# Mutating a minibinder against a heavy-metal-associated domain

The binder covered a surface of loops and neighbouring helices on a heavy-metal-associated domain-containing protein from Chloroflexota. Charged side chains lay there beside hydrophobic ones and exposed backbone.

Target sequence: MEAFMAQAITHDITVLAKAIHCAGCEARIQSVLIKMPGVQDVKADHKTQKISLTLDSENSSIQELKEKLEDLGYSTE

Starting minibinder, 77 residues: SNLKEFSPKLQAQAPIIEAKAKIAAKSMKTEKDMHMFADDLAKEIAKLTGESEIEAGIFVAKIAREYFKLAQAGKLN

Computed backbone of the complex, before any changes:
Amino acid sequence: MEAFMAQAITHDITVLAKAIHCAGCEARIQSVLIKMPGVQDVKADHKTQKISLTLDSENSSIQELKEKLEDLGYSTE
Amino acid sequence: SNLKEFSPKLQAQAPIIEAKAKIAAKSMKTEKDMHMFADDLAKEIAKLTGESEIEAGIFVAKIAREYFKLAQAGKLN
């Protein structure tokens, strides 16, 4: 059971307009996205404007993650 | 956005948050400006309500985003 995990993948999303303003924005993004299907880890960084995701490739959707970010007011590439 | 999912203490603050967001949205140019507003107001709302800054920030940003969108579309009076 423990040995048959779907391969974790990493994916970066770039946020536009420097909309990740500070640590508060980072915490909100991380709190919301960590709850979405297949998301194993989230690191948002206001200095790089990147959101680094560790995902279960079989149970996650990059498109749904981007749509959620747009709903929070974070336009993405 | 459905604000009913938030605590009653946060919901009680919605009228003042809306009033402040409507005024601030007139000078917002980018999503960064919107999130700066939300970060700043969330600190005060969290202090007043006893809610976390993360939860207050999500709540404030949802309200602010609606007024920001109206302002960008030229529909804020």

All structures and binding effects described here were computed, and would need experiments to confirm them. Each step was compared with the parent sequence, the best design up to that point, and its mutations were carried forward only if the variant improved on it.

## Step 1: E31Q

E31, on binder helix 2, hydrogen-bonded to the backbone and side chain of target S75, touched G73 and lay near the like-charged E70. With E31Q, predicted affinity fell sharply. Glutamine kept both bonds and added one to the target G73 backbone, so the contacts did not explain the loss.

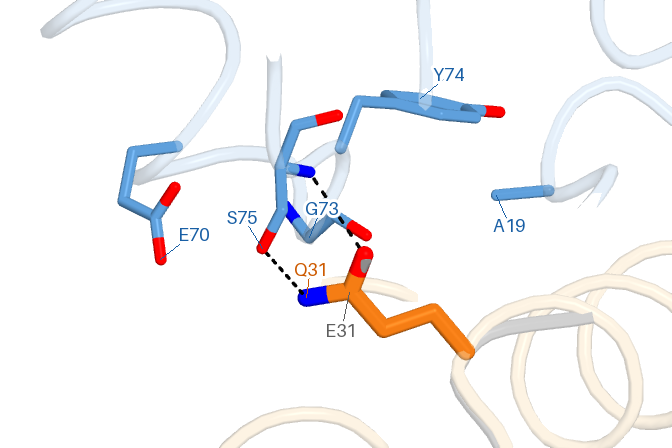
E31Q near target E70, G73 and S75, with the old side chain gray, the new one orange and target residues blue. Dashes in these pictures mark polar contacts in a single prediction; some don't hold up in repeat predictions, and the text doesn't count them.

## Step 2: E31H and K32Q

E31H replaced the partner of target S75, while K32Q replaced a lysine resting against target K18. The pair was predicted to be very damaging. No reliable binding arrangement emerged, perhaps because histidine could not reproduce the bonds to S75.

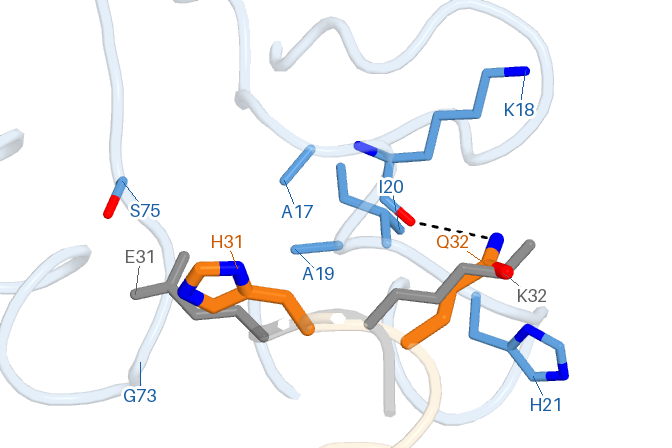
E31H and K32Q beside target K18, H21 and S75.

## Step 3: K32W and M34Y

K32W and M34Y put aromatic rings on helix 2, where K32 had met target K18 and M34 had grazed target L72 and G73. A large predicted loss followed. The binder could not be placed with confidence, and either ring may have crowded the interface.

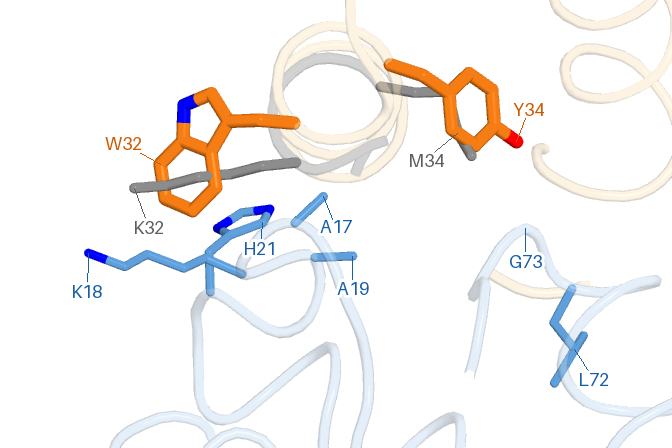
K32W and M34Y near target K18, L72 and G73.

## Step 4: M36K and Y67L

M36K changed a helix 2 residue lying against target H21, and Y67L a helix 3 residue with no lasting target contact. Predicted affinity decreased steeply. K36 still met H21, and L67 made no steady contact. Charge at 36 or weaker internal packing at 67 could have been responsible.

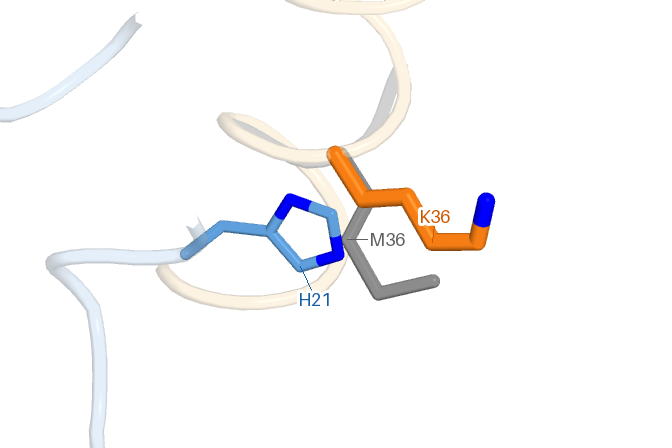
M36K next to target H21.

## Step 5: K32Q

K32Q, this time alone, removed the positive charge next to target K18. It was predicted to be tolerated, with about the same affinity, and was not kept. Glutamine bonded to the K18 backbone and also reached target H21, a reminder that extra contacts need not bring a net benefit.

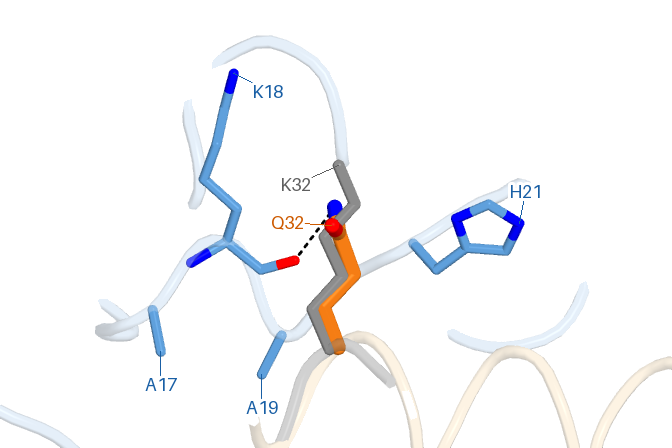
K32Q beside target K18 and H21.

## Step 6: K32L and I54W

K32L altered the neighbour of target K18, and I54W enlarged a helix 3 residue seated against target A27 and R28. Together they were expected to reduce affinity greatly. The model gave no dependable complex. Tryptophan may have fitted poorly where the compact isoleucine had sat.

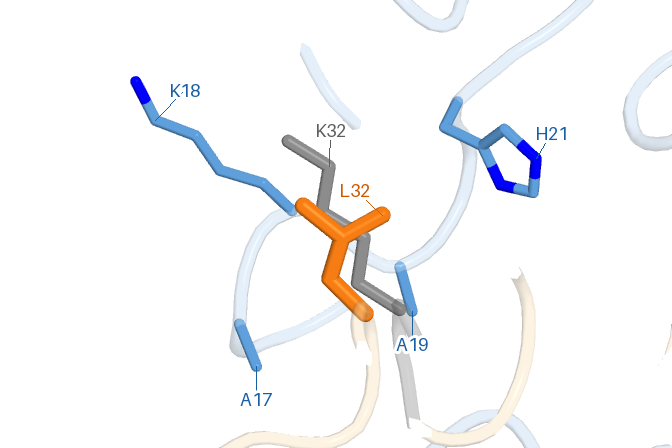
K32L near target K18 and H21.

## Step 7: K32L and I54K

K32L, beside target K18, was next paired with I54K at the contact with target A27 and R28. Predicted affinity again fell sharply, and the placement was uncertain. Lysine may have repelled R28, but because both variants at 54 included K32L, neither isolated the cause.

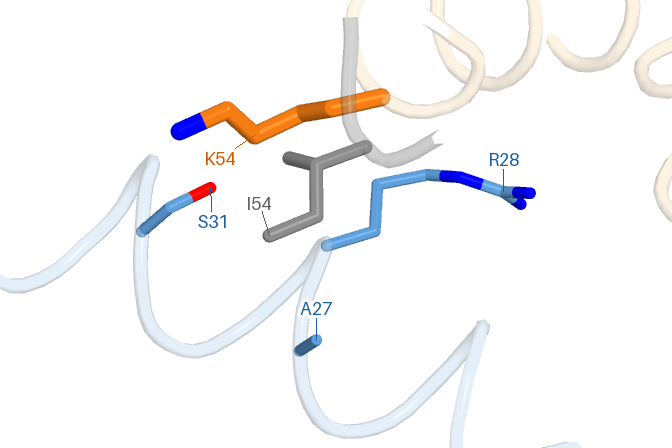
I54K facing target A27, R28 and S31.

## Step 8: A61V

A61V enlarged a helix 3 alanine that had no persistent contact with the target. Predicted affinity rose, and this variant became the parent sequence. Valine just reached target R28 and L72, suggesting that its extra methyl groups began to fill a gap.

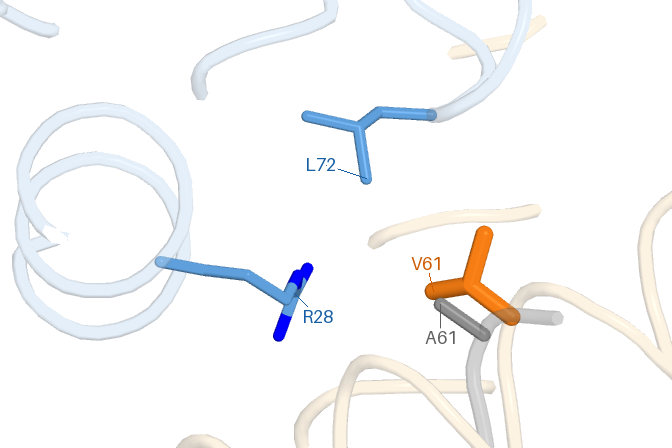
A61V near target R28 and L72.

## Step 9: M34N

M34N shortened a methionine that now rested against target G73. The result was a predicted loss. Asparagine made no stable target contact, and binder D39 lost its packing with target C22, although the binder H35 backbone gained a bond to target H21. The longer, nonpolar side chain probably filled this space better.

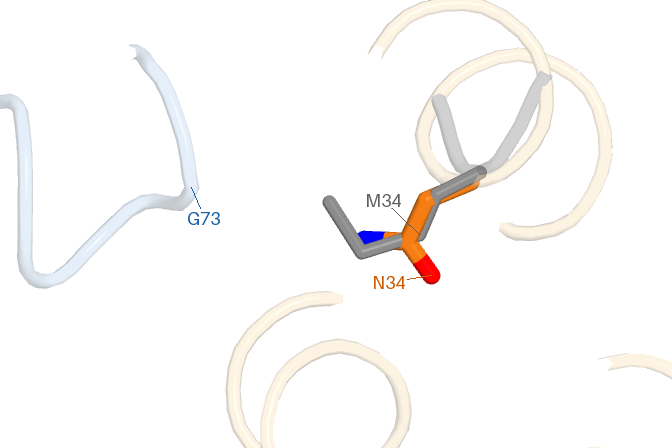
M34N beside target G73.

## Step 10: E31A

E31A removed the carboxylate that hydrogen-bonded to target S75. The mutation was predicted to be highly damaging. Alanine only brushed target A19 and G73, and losing the S75 bonds was the likely cost, since a methyl group cannot form them.

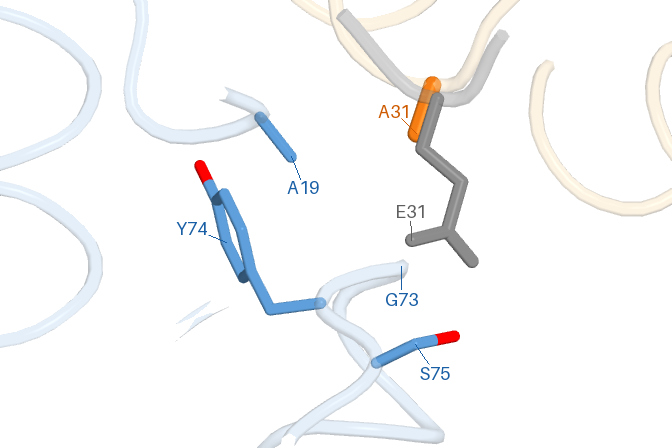
E31A near target A19, G73 and S75.

## Step 11: K32E and D39E

K32E reversed the charge beside target K18. D39E lengthened a helix 2 residue that bonded to target H21, touched C22 and formed a salt bridge with R28. Predicted affinity was essentially unchanged, and the parent sequence stayed. E32 still met K18, while E39 kept C22 and the salt bridge but lost H21. Charge may have mattered more than length at 39, though the mutations could have offset each other.

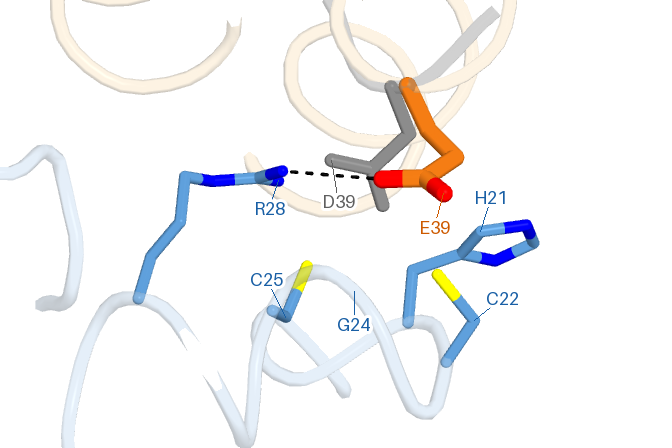
D39E among target H21, C22 and R28.

## Step 12: E31K

E31K put a positive charge in place of the glutamate bonded to target S75. Predicted affinity decreased greatly. No convincing complex was found, plausibly because lysine's charged amine cannot accept hydrogen bonds as glutamate did.

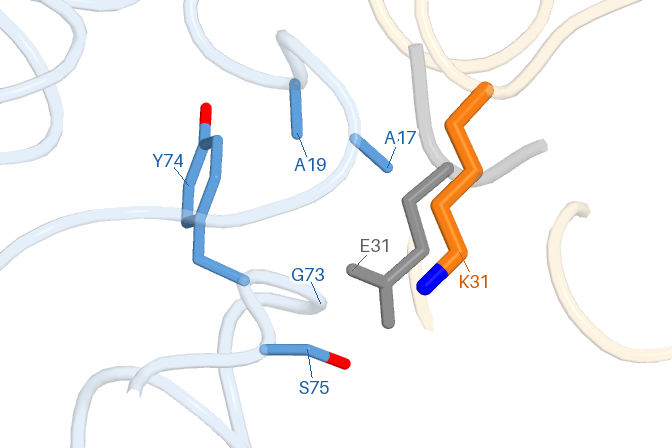
E31K near target G73, Y74 and S75.

## Step 13: E31G and K32H

E31G deleted the side chain that held target S75, and K32H changed the one against target K18. This brought a large predicted loss, with the binding geometry unresolved. Glycine offered no side-chain bonds and may also have loosened helix 2, although histidine's share was unknown.

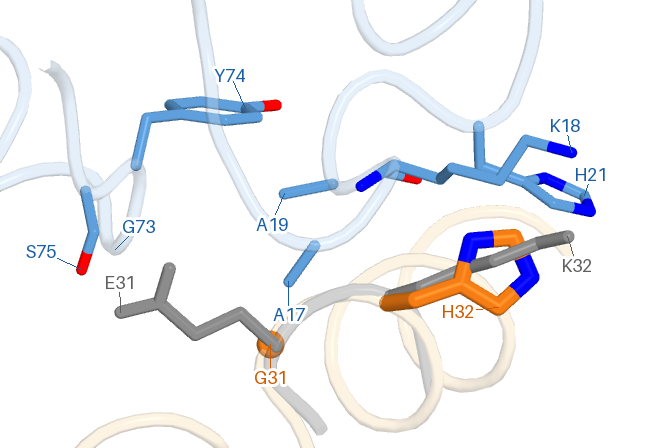
E31G and K32H beside target K18, H21 and S75.

## Step 14: K32Y and H35L

K32Y, beside target K18, accompanied H35L. Binder H35 had nestled among target A19, C25, G73 and Y74, hydrogen-bonding to Y74 and the G73 backbone. The pair was expected to reduce affinity severely. The new contacts could not be trusted, but leucine's inability to replace those bonds was a plausible cause.

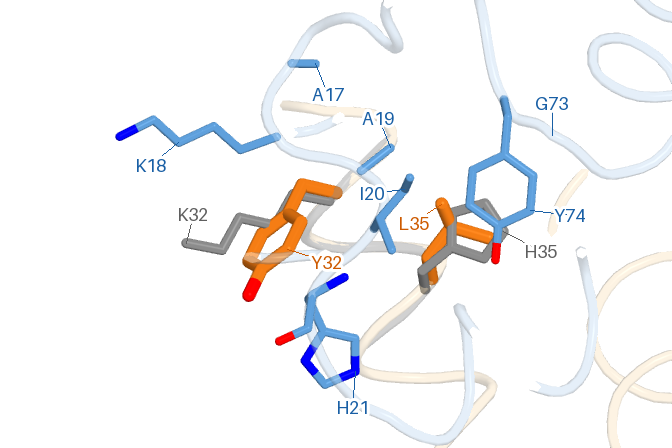
H35L and K32Y laid onto the earlier design's pose, near target K18, G73 and Y74.

## Step 15: V61I and R65W

On helix 3, V61I extended the valine that skimmed target R28 and L72. R65W replaced an arginine that touched target D71 and bonded to the E70 backbone. Predicted affinity increased, and both mutations joined A61V's successor line as the new parent sequence, with isoleucine superseding valine. I61 packed more fully against R28 and L72, while W65 kept the backbone bond and lay against target G73. Better nonpolar packing probably helped, but neither mutation could be credited alone.

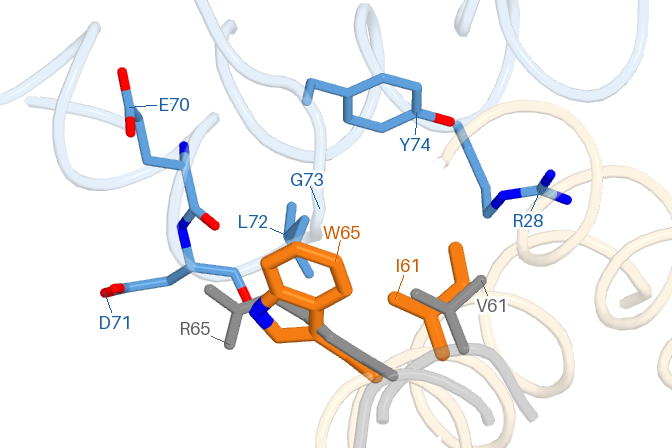
V61I and R65W near target R28, E70, L72 and G73.

## Step 16: K32Q

K32Q recurred in the new parent sequence, where the lysine touched target K18 and H21. Predicted affinity held about level, so the mutation was not retained. Glutamine gained a bond to the K18 backbone but lost H21, possibly an even exchange.

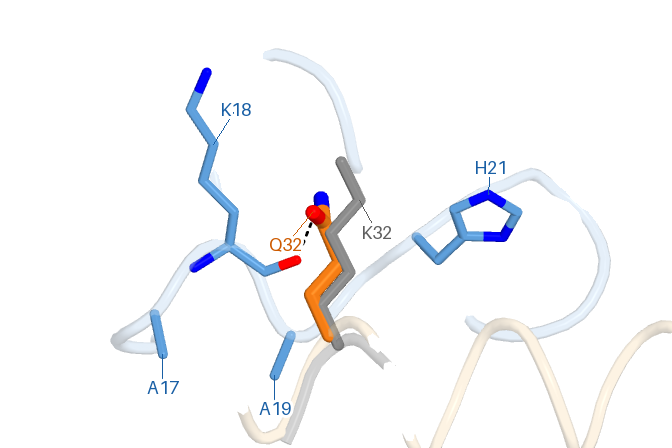
K32Q alongside target K18 and H21.

## Step 17: M34H and I61M

M34H changed a residue in light contact with target L72 and G73, and I61M one set against target R28 and L72. The combination was predicted to be strongly damaging. M61 kept its partners and added target Y74, while H34 only grazed L72. Elsewhere, binder K32 lost target K18, and binder H35 lost target C25 and a bond it had acquired to the L72 backbone. Either mutation may have shifted helix 2.

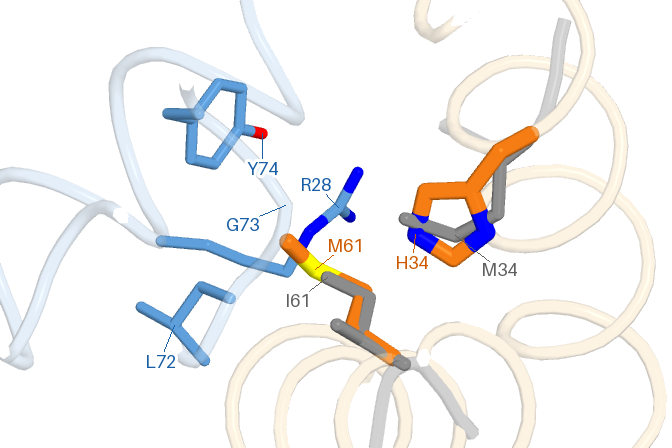
M34H and I61M near target R28, L72 and Y74.

## Step 18: H35N and G57L

H35N shortened the histidine bonded to target L72, G73 and Y74. G57L added bulk at a helix 3 glycine that scarcely reached target R28. Predicted affinity fell steeply, and no well-defined complex remained. Asparagine may have failed to span the histidine's partners, or leucine may have collided with R28.

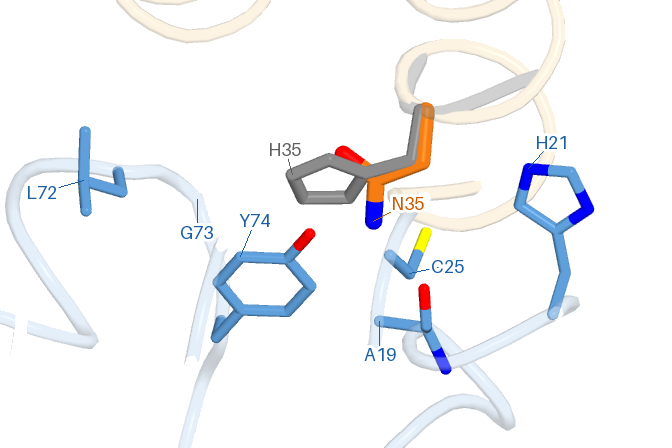
H35N laid onto the earlier design's pose, among target C25, L72, G73 and Y74.

## Step 19: E31Q and K32R

E31Q neutralized the partner of target S75, while K32R replaced the lysine against target K18 and H21. The pair was predicted to be advantageous and was kept. Q31 retained the S75 hydrogen bonds, and R32 preserved the lysine's contacts while bonding to the K18 backbone. Because E31Q alone had caused a large predicted loss in step 1, its effect probably depended on R32 or the intervening helix 3 mutations.

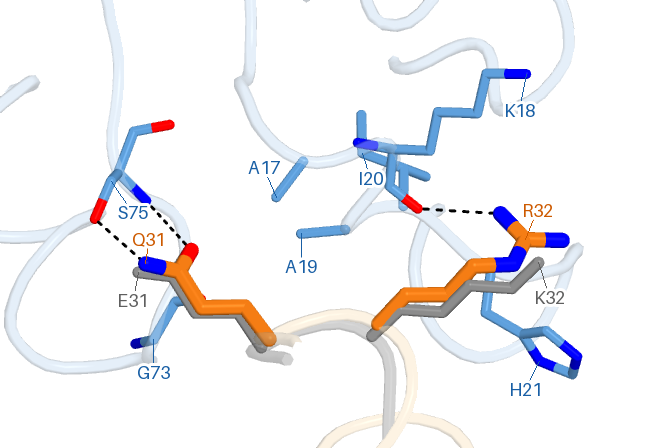
E31Q and K32R beside target K18, H21 and S75.

## The design with E31Q, K32R, A61I and R65W

The best design came from step 19 and showed a large predicted gain over the start, with a confidently modelled interface.

Final sequence: SNLKEFSPKLQAQAPIIEAKAKIAAKSMKTQRDMHMFADDLAKEIAKLTGESEIEAGIFVIKIAWEYFKLAQAGKLN

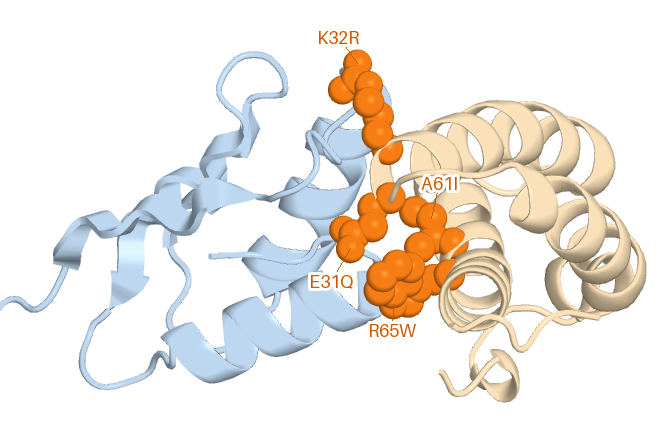
The whole final complex, with the target pale blue, the binder pale orange and side chains that differ from the start as orange spheres.

## What this target wanted from a binder

On binder helix 2, the predictions favored polar side chains matched to the target's loops. These included histidine at 35, bonding to target Y74 and nearby backbone, and a partner for target S75 at 31: glutamate, or glutamine in the final setting. Position 32 accepted lysine, glutamine or, alongside Q31, arginine against target K18. An acidic residue at 39 paired with target R28, and methionines remained at 34 and 36.

On helix 3, the predictions favored hydrophobic packing. Isoleucines at 54, 58 and 61 surrounded target R28 and reached A27, V32 and L72, while tryptophan at 65, introduced with I61, covered target G73.

They disfavored alanine or lysine at binder position 31 and asparagine at 34. Variants that replaced binder H35, M36 or I54, enlarged G57, or carried glycine or histidine at 31, a ring at 34 or methionine at 61 also fared badly, although each of those warnings came from paired mutations.